# Fitting a nanobody to a peptidylprolyl isomerase

A tryptophan lies at the bottom of an aromatic pocket in the target, a peptidylprolyl isomerase. The binder is a 121-residue nanobody that reaches into this pocket with its CDR3 loop, while its framework rests against a neighbouring target loop.

Target: MGVHVETIAPGDGRTFPKRGQTCVVHYTGMLEDGKKFDSSRDRNKPFKFVMGKQEVIRGWEEGVAQMSVGQRAKMTISPDYAYGSTGHPGIIPPNATLIFDVELMKLE

Starting nanobody: QVQLQESGGGLVQPGGSLRLSCAASGRTISTYAVSWFRQAPGKEREFVATARKGDRPPFYADSVQGRFTVSRDNAKNTVYLQMNSLKPEDTAVYYCAIHRRPDTYVGAFYWGQGTQVTVSS

A model of the two together, with the target as the first chain:
Amino acid sequence: MGVHVETIAPGDGRTFPKRGQTCVVHYTGMLEDGKKFDSSRDRNKPFKFVMGKQEVIRGWEEGVAQMSVGQRAKMTISPDYAYGSTGHPGIIPPNATLIFDVELMKLE
Amino acid sequence: QVQLQESGGGLVQPGGSLRLSCAASGRTISTYAVSWFRQAPGKEREFVATARKGDRPPFYADSVQGRFTVSRDNAKNTVYLQMNSLKPEDTAVYYCAIHRRPDTYVGAFYWGQGTQVTVSS
């Protein structure tokens, strides 16, 4: 299944992340039951990562690559594009589908 | 980039002990949560134990609680898994893994190569 991206608010429709660019995002991550496990908004500090460097789970690399600057989207990520059967001990159970509300604020 | 190398596996009799090492190079691992996983033939990889970063206490899978202890030596850039009272069901390839973005739950895991542990009489 992979990652499914549903637009919440549109971006500019033309400026998309390329490999090597730094993506600056705000996000909230939830389990399927709605339990929040992480949020950059709670920290009041945008999260940055470099596209194509495997710093983040595969669903993020493929999902955020489909977003244009300014876009806010709901990303639904199947376990094999997230943490799979291992999960993330203590917070994300095995075989969990993850749901992210992500806003691509800018590229650097 | 970080590279992880497990060692210390081997053949041991039931009731015996082994100490596995997870040595890191390329980055200091004191800022990472380091987890041990294992995979038996024909089974999915399962969680064993986590050495959390800082002074946070480690935690363990129920199947190993009280028998295994995880620790770290930051001077040697190494995490250890002390395995006591070993049972045949502990037979597996043991992997260590780090979470590449330790400040978030969106970071990818990076895995070591694995070390074989065989518990058999």
């Amino acid at each position: 299944m992979g990652v499914h991206v549903e637009t919440i608010a549109p971006g500019d429709g033309r400026t998309f992340p390329k490999r090597g660019q730094t993506c600056v995002v705000h996000y909230t991550g939830m389990l399927e039951d709605g339990k929040k496990f992480d949020s950059s908004r709670d920290r009041n500090k945008p999260f940055k990562f470099v596209m194509g460097k495997q710093e983040v789970i595969r669903g993020w690399e493929e999902g955020v690559a489909q977003m244009s600057v300014g876009q806010r989207a709901k990303m639904t990520i199947s376990p094999d594009y997230a943490y799979g059967s291992t999960g993330h001990p203590g917070i994300i159970p095995p075989n969990a589908t993850l749901i992210f509300d992500v806003e691509l604020m800018k590229l650097e | 980039q970080v590279q992880l190398q497990e060692s210390g596996g081997g053949l041991v009799q039931p009731g015996g002990s082994l100490r596995l090492s997870c040595a890191a190079s390329g980055r200091t691992i004191s800022t990472y949560a380091v987890s041990w996983f294992r995979q038996a033939p024909g089974k999915e990889r399962e969680f064993v134990a986590t050495a959390r970063k800082g002074d946070r206490p480690p935690f363990y899978a129920d199947s190993v609680q009280g028998r295994f202890t995880v620790s770290r030596d930051n001077a040697k850039n190494t995490v250890y898994l002390q395995m006591n009272s070993l049972k045949p069901e502990d037979t597996a390839v043991y992997y260590c893994a780090i979470h590449r973005r330790p400040d978030t739950y969106v970071g990818a895991f990076y895995w070591g190569q694995g070390t074989q542990v065989t518990v058999s009489s």

Structures and outcomes here are all computed rather than measured, with each substitution's effect inferred from how a modelled interface is rated. Numbering is sequential along each chain and follows no antibody scheme. Substitutions are always in the binder, and each round is made on and compared with the template, the best design so far.

## The flanks of CDR3

What happens with D103I+F109Y? The variant is predicted to bind worse. In the template, D103 only grazes target R43, while F109 lies against target Y83 and H88. Removing a charge may unsettle the loop, or the added hydroxyl may fit poorly, but the variant has no reliable placement from which to judge.

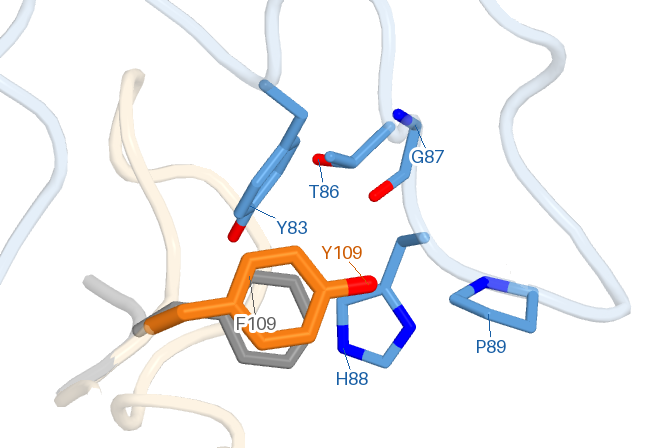
F109Y, with the variant laid onto the earlier design's pose, is shown near target Y83, H88 and P89, with the old side chain gray, the new one orange and target residues blue. Only one of the repeated predictions is pictured each time, with dashes for its possible hydrogen bonds; the text counts only contacts that most of the models share.

How does H99D+R100L compare? It is predicted to bind better and becomes the template. H99 hydrogen-bonds to target Y83 and leans on target H88, whereas D99 hydrogen-bonds to H88 itself, a natural pairing of carboxylate and imidazole. L100 gives up the arginine's bond to the target K53 backbone and finds no lasting partner. The aspartate is therefore the likelier source of the gain, though it is not tested alone.

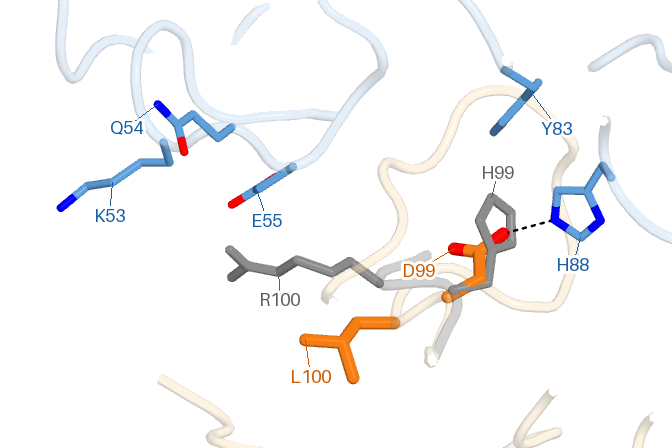
H99D and R100L are shown with target K53, Q54, E55, Y83 and H88.

## The loop in and around the pocket

What does G107L+Y110R do? Predicted binding is far worse, and the complex cannot be modelled with confidence. G107 hydrogen-bonds through its backbone to target Y83, while Y110 has no persistent contact. Glycine permits close approaches and tight turns that leucine may prevent, although the new arginine could also contribute.

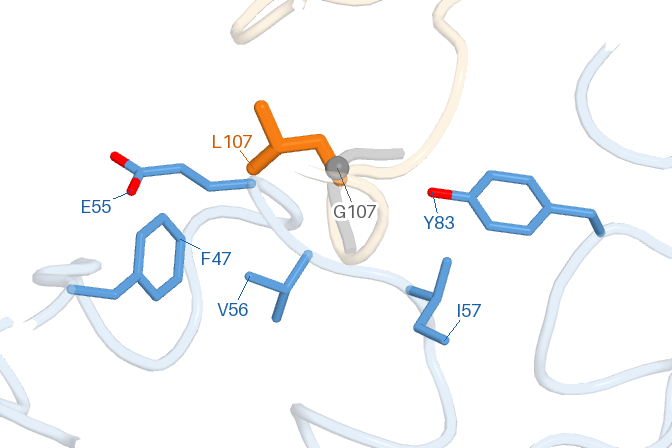
G107L is shown among target F47, E55, V56, I57 and Y83.

Where does D99R+Y105I lead? This pair is expected to bind worse. R99 loses the hydrogen bond to target H88 and hardly reaches it. I105 keeps the tyrosine's contacts with target F37, D38, H88 and I91 and adds I92, but binder V106 leaves target Y27. Either the lost polar pairing or a shifted loop tip could be responsible.

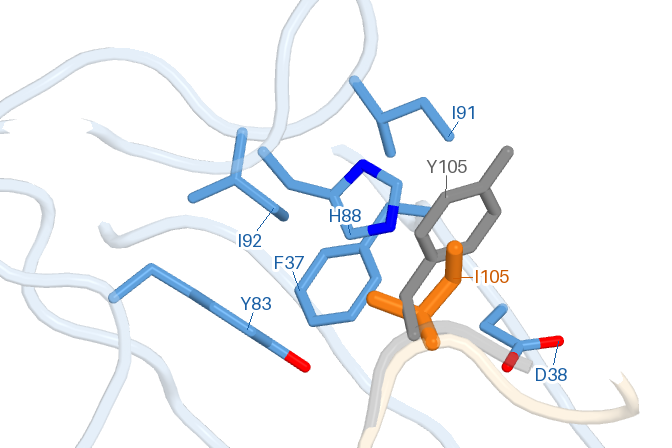
Y105I is shown with target F37, D38, Y83, H88, I91 and I92.

What about R101S+T104I? Again the prediction is worse binding. R101 lies along target F47, hydrogen-bonds to the target K48 backbone and forms a salt bridge with target E55. Serine is too short for these jobs and only brushes E55. Since I104 touches F47 just as threonine does, the missing arginine is the more evident cost.

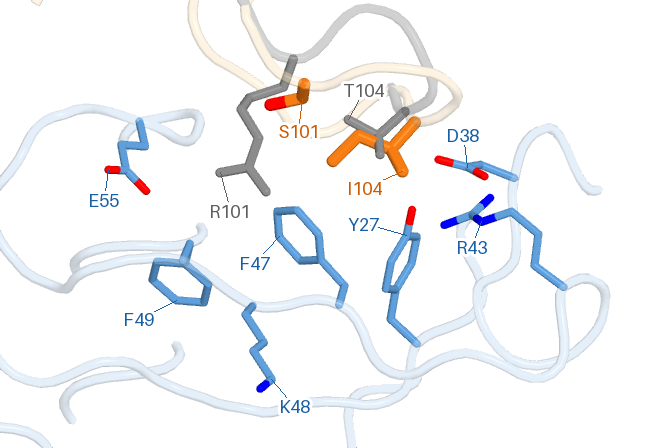
T104I and R101S are shown near target R43, F47, K48 and E55.

How does R101Q+V106L fare? Predicted binding is about the same, so the template stays. Q101 loses the salt bridge and the K48 bond but still reaches target F47 and E55, and binder R27 now pairs with E55. L106 retains valine's place among target Y27, F47, W60 and F100 and adds V56. The pocket appears to accept leucine, though gains and losses may be cancelling.

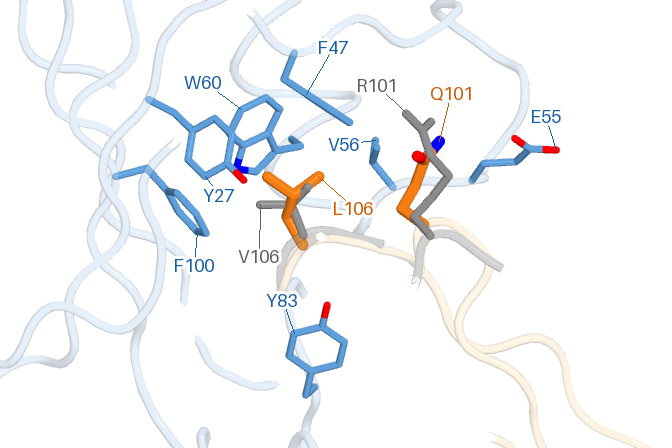
V106L and R101Q are shown with target Y27, F47, E55, V56, W60 and F100.

What follows from F59L+Y105L? Computed binding is essentially unchanged, and neither is kept. In CDR2, F59 rests on target P89 and G90, which leucine only skims. L105 holds on to target F37, D38 and I91 but lets go of H88, and binder V106 loses its backbone bond to target Y83. Neither aromatic ring seems essential here.

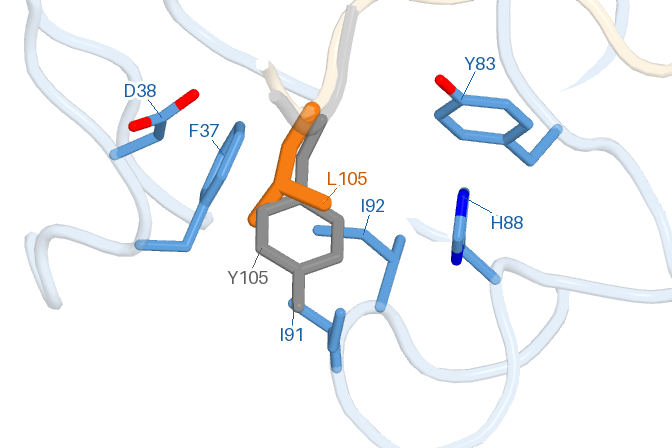
Y105L is shown beside target F37, D38, H88 and I91.

What is the effect of Y105F+Y110F? The variant is predicted to bind about as well as the template, which stands. F105 reproduces the tyrosine's contacts, as one might expect when the hydrogen bonds to target D38 and Y83 come from the binder's backbone. Position 110 stays clear of the target. Both hydroxyls look dispensable in this setting.

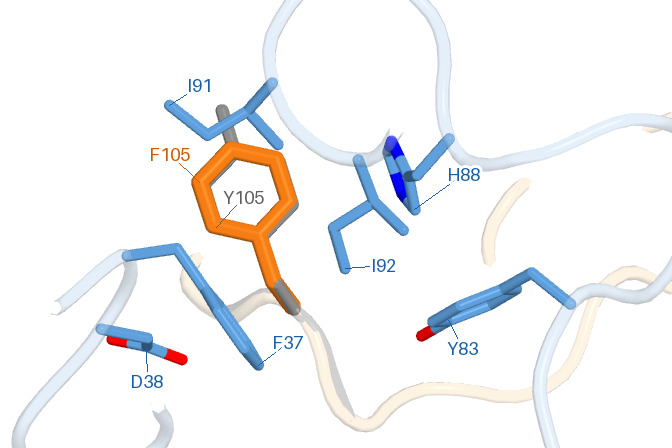
Y105F is shown with target F37, D38, Y83, H88 and I91.

And S35N+T104G? This design is predicted to bind far better and becomes the template. In CDR1, N35 grazes target P89 much as serine does. G104 gives up threonine's contact with target F47 and sits lightly near target Y27, D38 and R43. Meanwhile, binder D103 settles against F47 and gains a backbone hydrogen bond to R43. Glycine plausibly lets the loop reseat, although a contribution from N35 cannot be excluded.

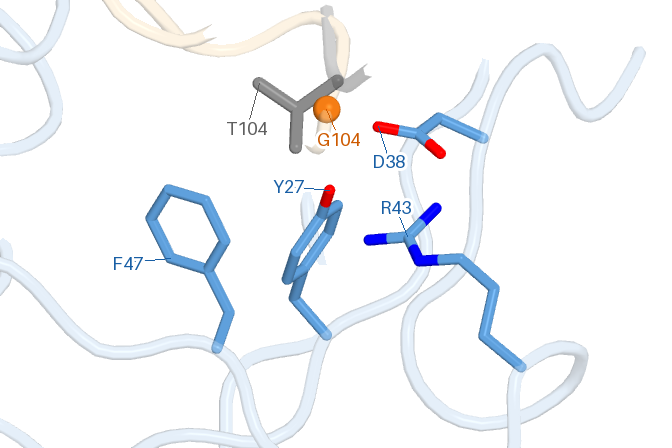
T104G is shown near target Y27, D38, R43 and F47.

## The pocket and its rim

What does R101Y+Y105F bring? The model predicts far worse binding. Y101 touches target F47 and hydrogen-bonds to target E55, but loses the salt bridge and the K48 bond. F105 keeps only its backbone bond to target D38, and binder D103 leaves F47. Because Y105F was tolerated on the previous template, suspicion falls on the rigid ring at 101, which may displace the loop.

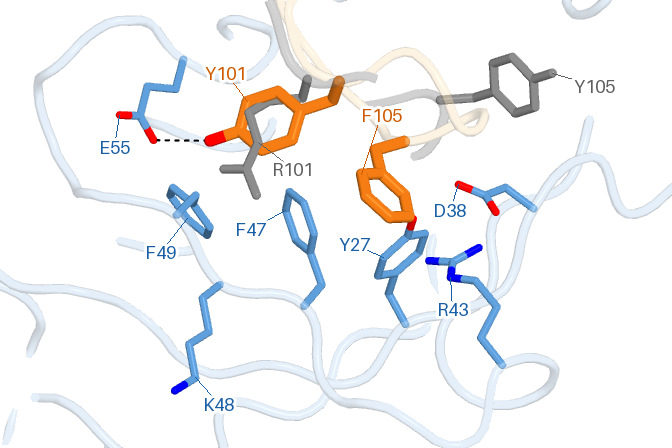
Y105F and R101Y are shown with target D38, F47, K48 and E55.

How does the interface respond to F59S+Y105S? It is expected to bind far worse, and no dependable arrangement emerges. The template's F59 touches target G90, and its Y105 fills the space bordered by target F37, H88 and I91. Leucines were tolerated at this pair of positions, so small polar serines probably leave too little hydrophobic surface.

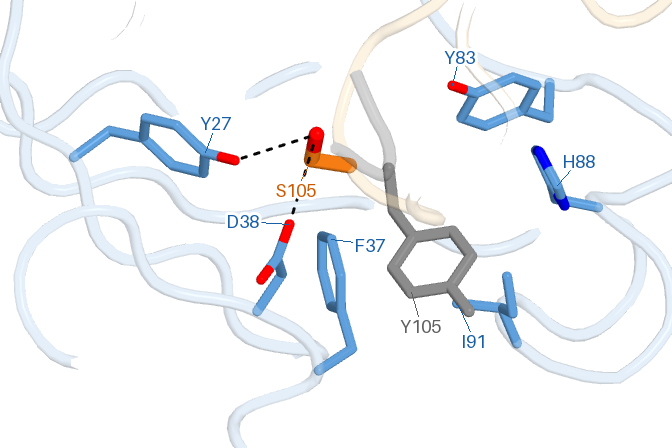
Y105S is shown among target F37, D38, H88 and I91.

What comes of P102A+V106I? The pair is predicted to bind worse. I106 makes the same pocket contacts as valine, and neither residue at 102 engages the target. Binder D99, R101 and F109 loosen against target H88, E55 and P89 respectively, while binder N35 and R45 gain contacts. The substituted sites offer no direct explanation, though losing proline's rigidity could matter.

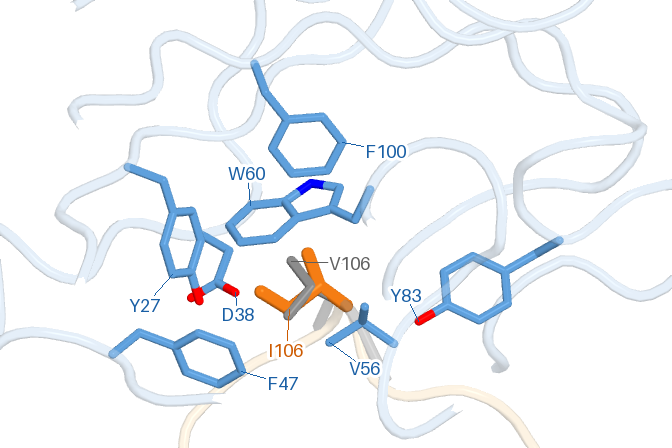
V106I is shown with target Y27, F47, V56, W60 and F100.

What happens with D103N+F109Y? Binding is computed to be far worse. Though close to aspartate in size, N103 loses the backbone bond to target R43 and slips away from target F47, suggesting that the negative charge helps position it near the arginine. Y109 keeps target Y83 and H88 but loses P89. F109Y also appeared in the first round, so the blame cannot be assigned to 103 alone.

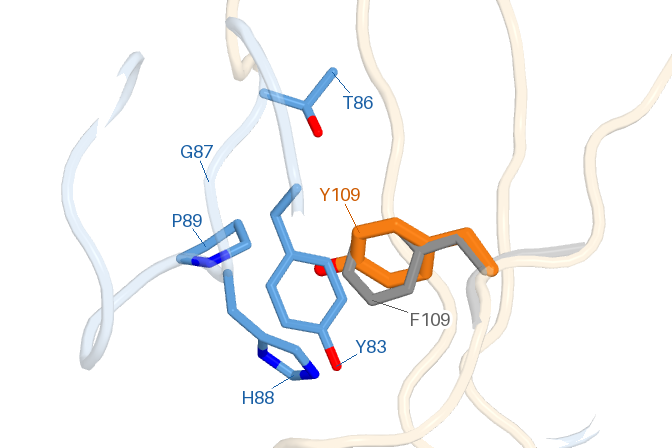
F109Y is shown beside target Y83, H88 and P89.

How about D99Q+Y105D? Far worse binding is predicted. Q99 keeps the hydrogen bond to target H88 and adds one to target Y83. D105 retains its backbone bonds but loses H88 and puts a negative charge close to target D38. Repulsion in a largely hydrophobic recess probably outweighs anything the glutamine offers.

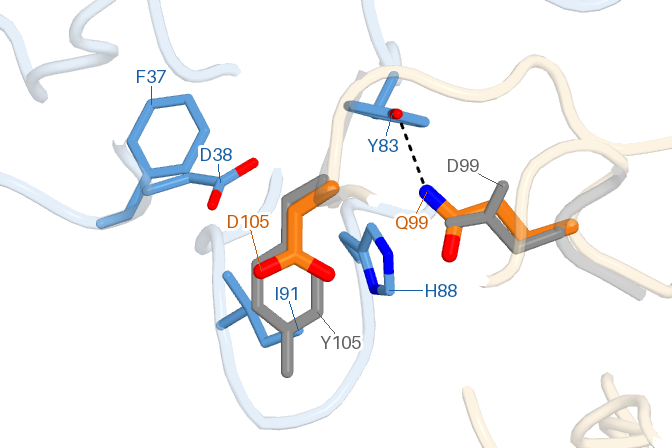
Y105D and D99Q are shown with target F37, D38, Y83, H88 and I91.

## The edges of the site and the turn between them

What does F59L+L100R do? It is predicted to bind better and takes over as the template. L100 only brushes target Q54 and E55, whereas the restored arginine lies along Q54 and hydrogen-bonds to the backbone of target K53 and Q54. L59 merely skims target P89 and G90. Elsewhere, binder N35 closes on P89 as F109 leaves it, and binder R45 gains a backbone bond to target S85. The arginine's reach to exposed backbone is the most visible explanation, but it is not isolated.

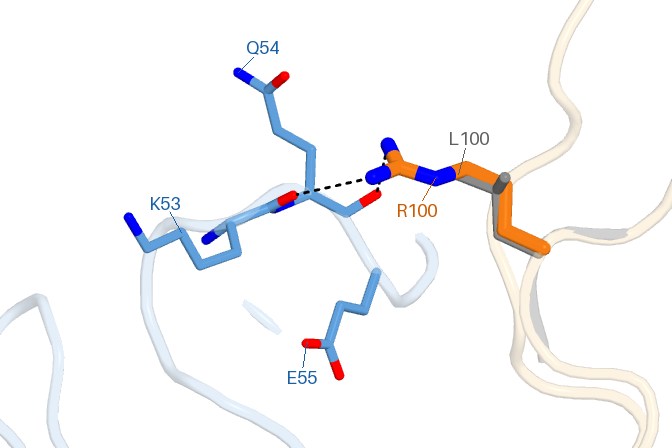
L100R is shown with target K53, Q54 and E55.

Where does D103Y+G107Y lead? This variant is expected to bind far worse. Y103 touches target R43 but loses the backbone bond to it. Y107 keeps its bond to target Y83 and presses against target F47, while binder R101 loses both F47 and the target K48 backbone. The added bulk seems to crowd the arginine out.

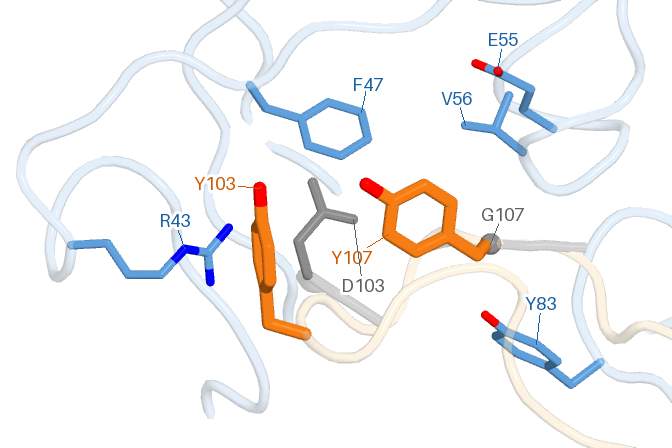
G107Y and D103Y are shown with target R43, F47, E55, V56 and Y83.

What about G107F+F109D? Predicted binding is again far worse, this time without a trustworthy model of the complex. A ring replaces the glycine next to target Y83, and a charge replaces the ring that covers target Y83 and H88. Either could plausibly disrupt the fit.

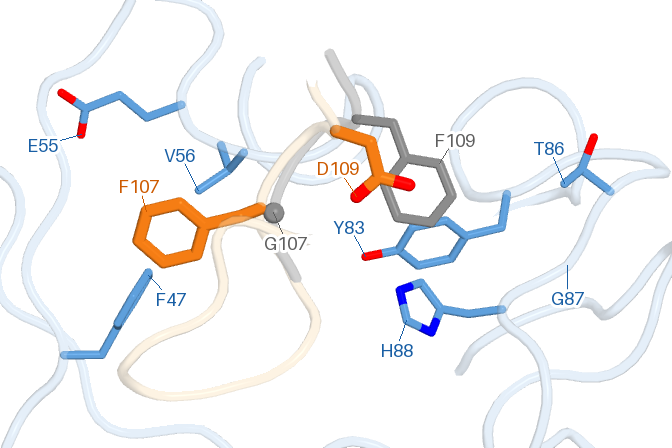
G107F and F109D are shown near target F47, V56, Y83 and H88.

How does R101H+G107T turn out? The prediction is far worse binding. H101 keeps target F47 but loses target K48 and E55. T107 also meets F47, while binder D103 loses its bond to target R43 and binder A108 leaves target V56. Even a modest side chain at 107 may distort the turn, though the lost salt bridge confounds that reading.

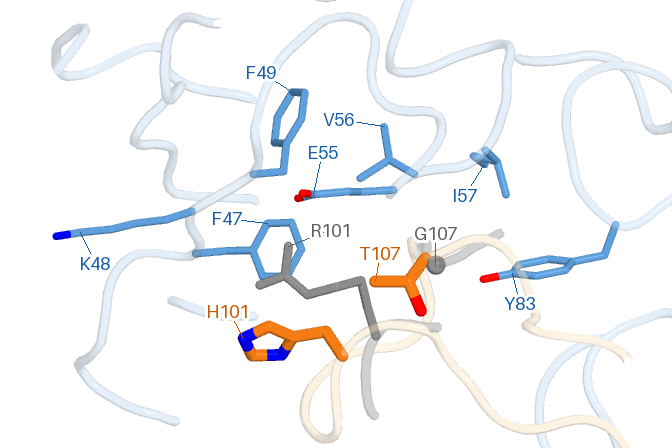
G107T and R101H are shown with target F47, K48, E55, V56 and Y83.

What results from L59Q+D103F? It too is predicted to bind far worse. Q59 is as loosely engaged with target P89 and G90 as leucine. F103 loses the bond to target R43 and scarcely meets target F47, and binder R45 loses its bond to target S85. The larger local change is at 103, again suggesting that aspartate suits this spot.

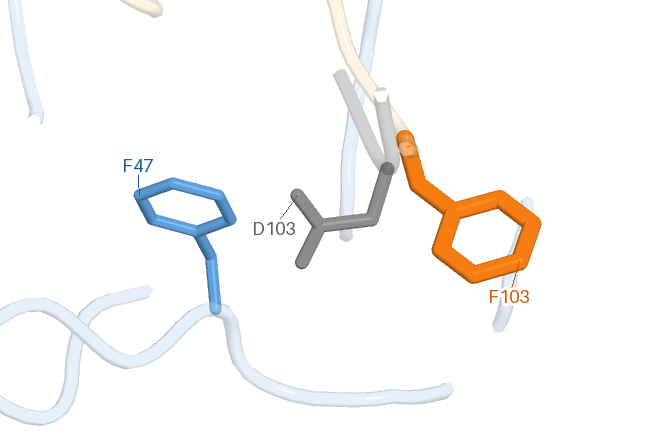
D103F is shown beside target F47.

## What the target wants

The best design is the template formed by F59L+L100R. It differs from the start by S35N+F59L+H99D+T104G, has a confidently modelled interface and is predicted to bind far better than the starting nanobody.

Final nanobody: QVQLQESGGGLVQPGGSLRLSCAASGRTISTYAVNWFRQAPGKEREFVATARKGDRPPLYADSVQGRFTVSRDNAKNTVYLQMNSLKPEDTAVYYCAIDRRPDGYVGAFYWGQGTQVTVSS

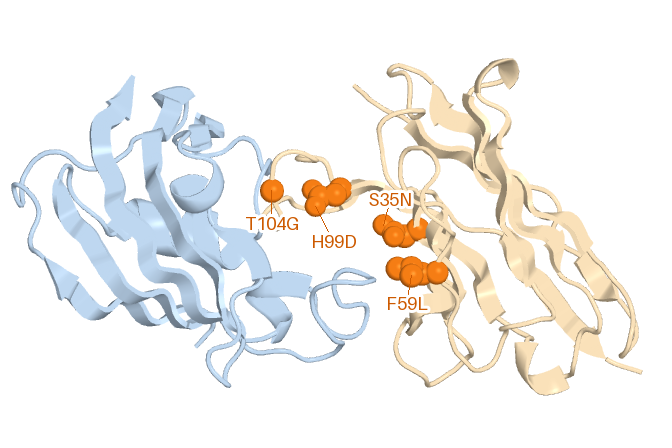
The final complex is shown with the target pale blue, the binder pale orange and the side chains that differ from the start as orange spheres.

Every round changes two residues, so these preferences are inferences. In the pocket, the predictions favor valine, or perhaps leucine, at binder 106 above target W60, and a sizeable hydrophobic residue such as tyrosine at 105. They favor glycine on either side, at 104 and 107, where the backbone runs close to the target.

Around the rim, they favor binder D99 facing target H88, R100 reaching the target K53 and Q54 backbone, R101 spanning target F47, K48 and E55, and D103 beside target R43. Binder F109 covers target Y83 and H88, while N35 and the unchanged framework meet the target loop from S85 to P89.

The predictions argue against side chains at binder 107, serine or aspartate at 105, short or ring-shaped replacements at 101, a positive charge at 99, and giving up P102, D103 or F109.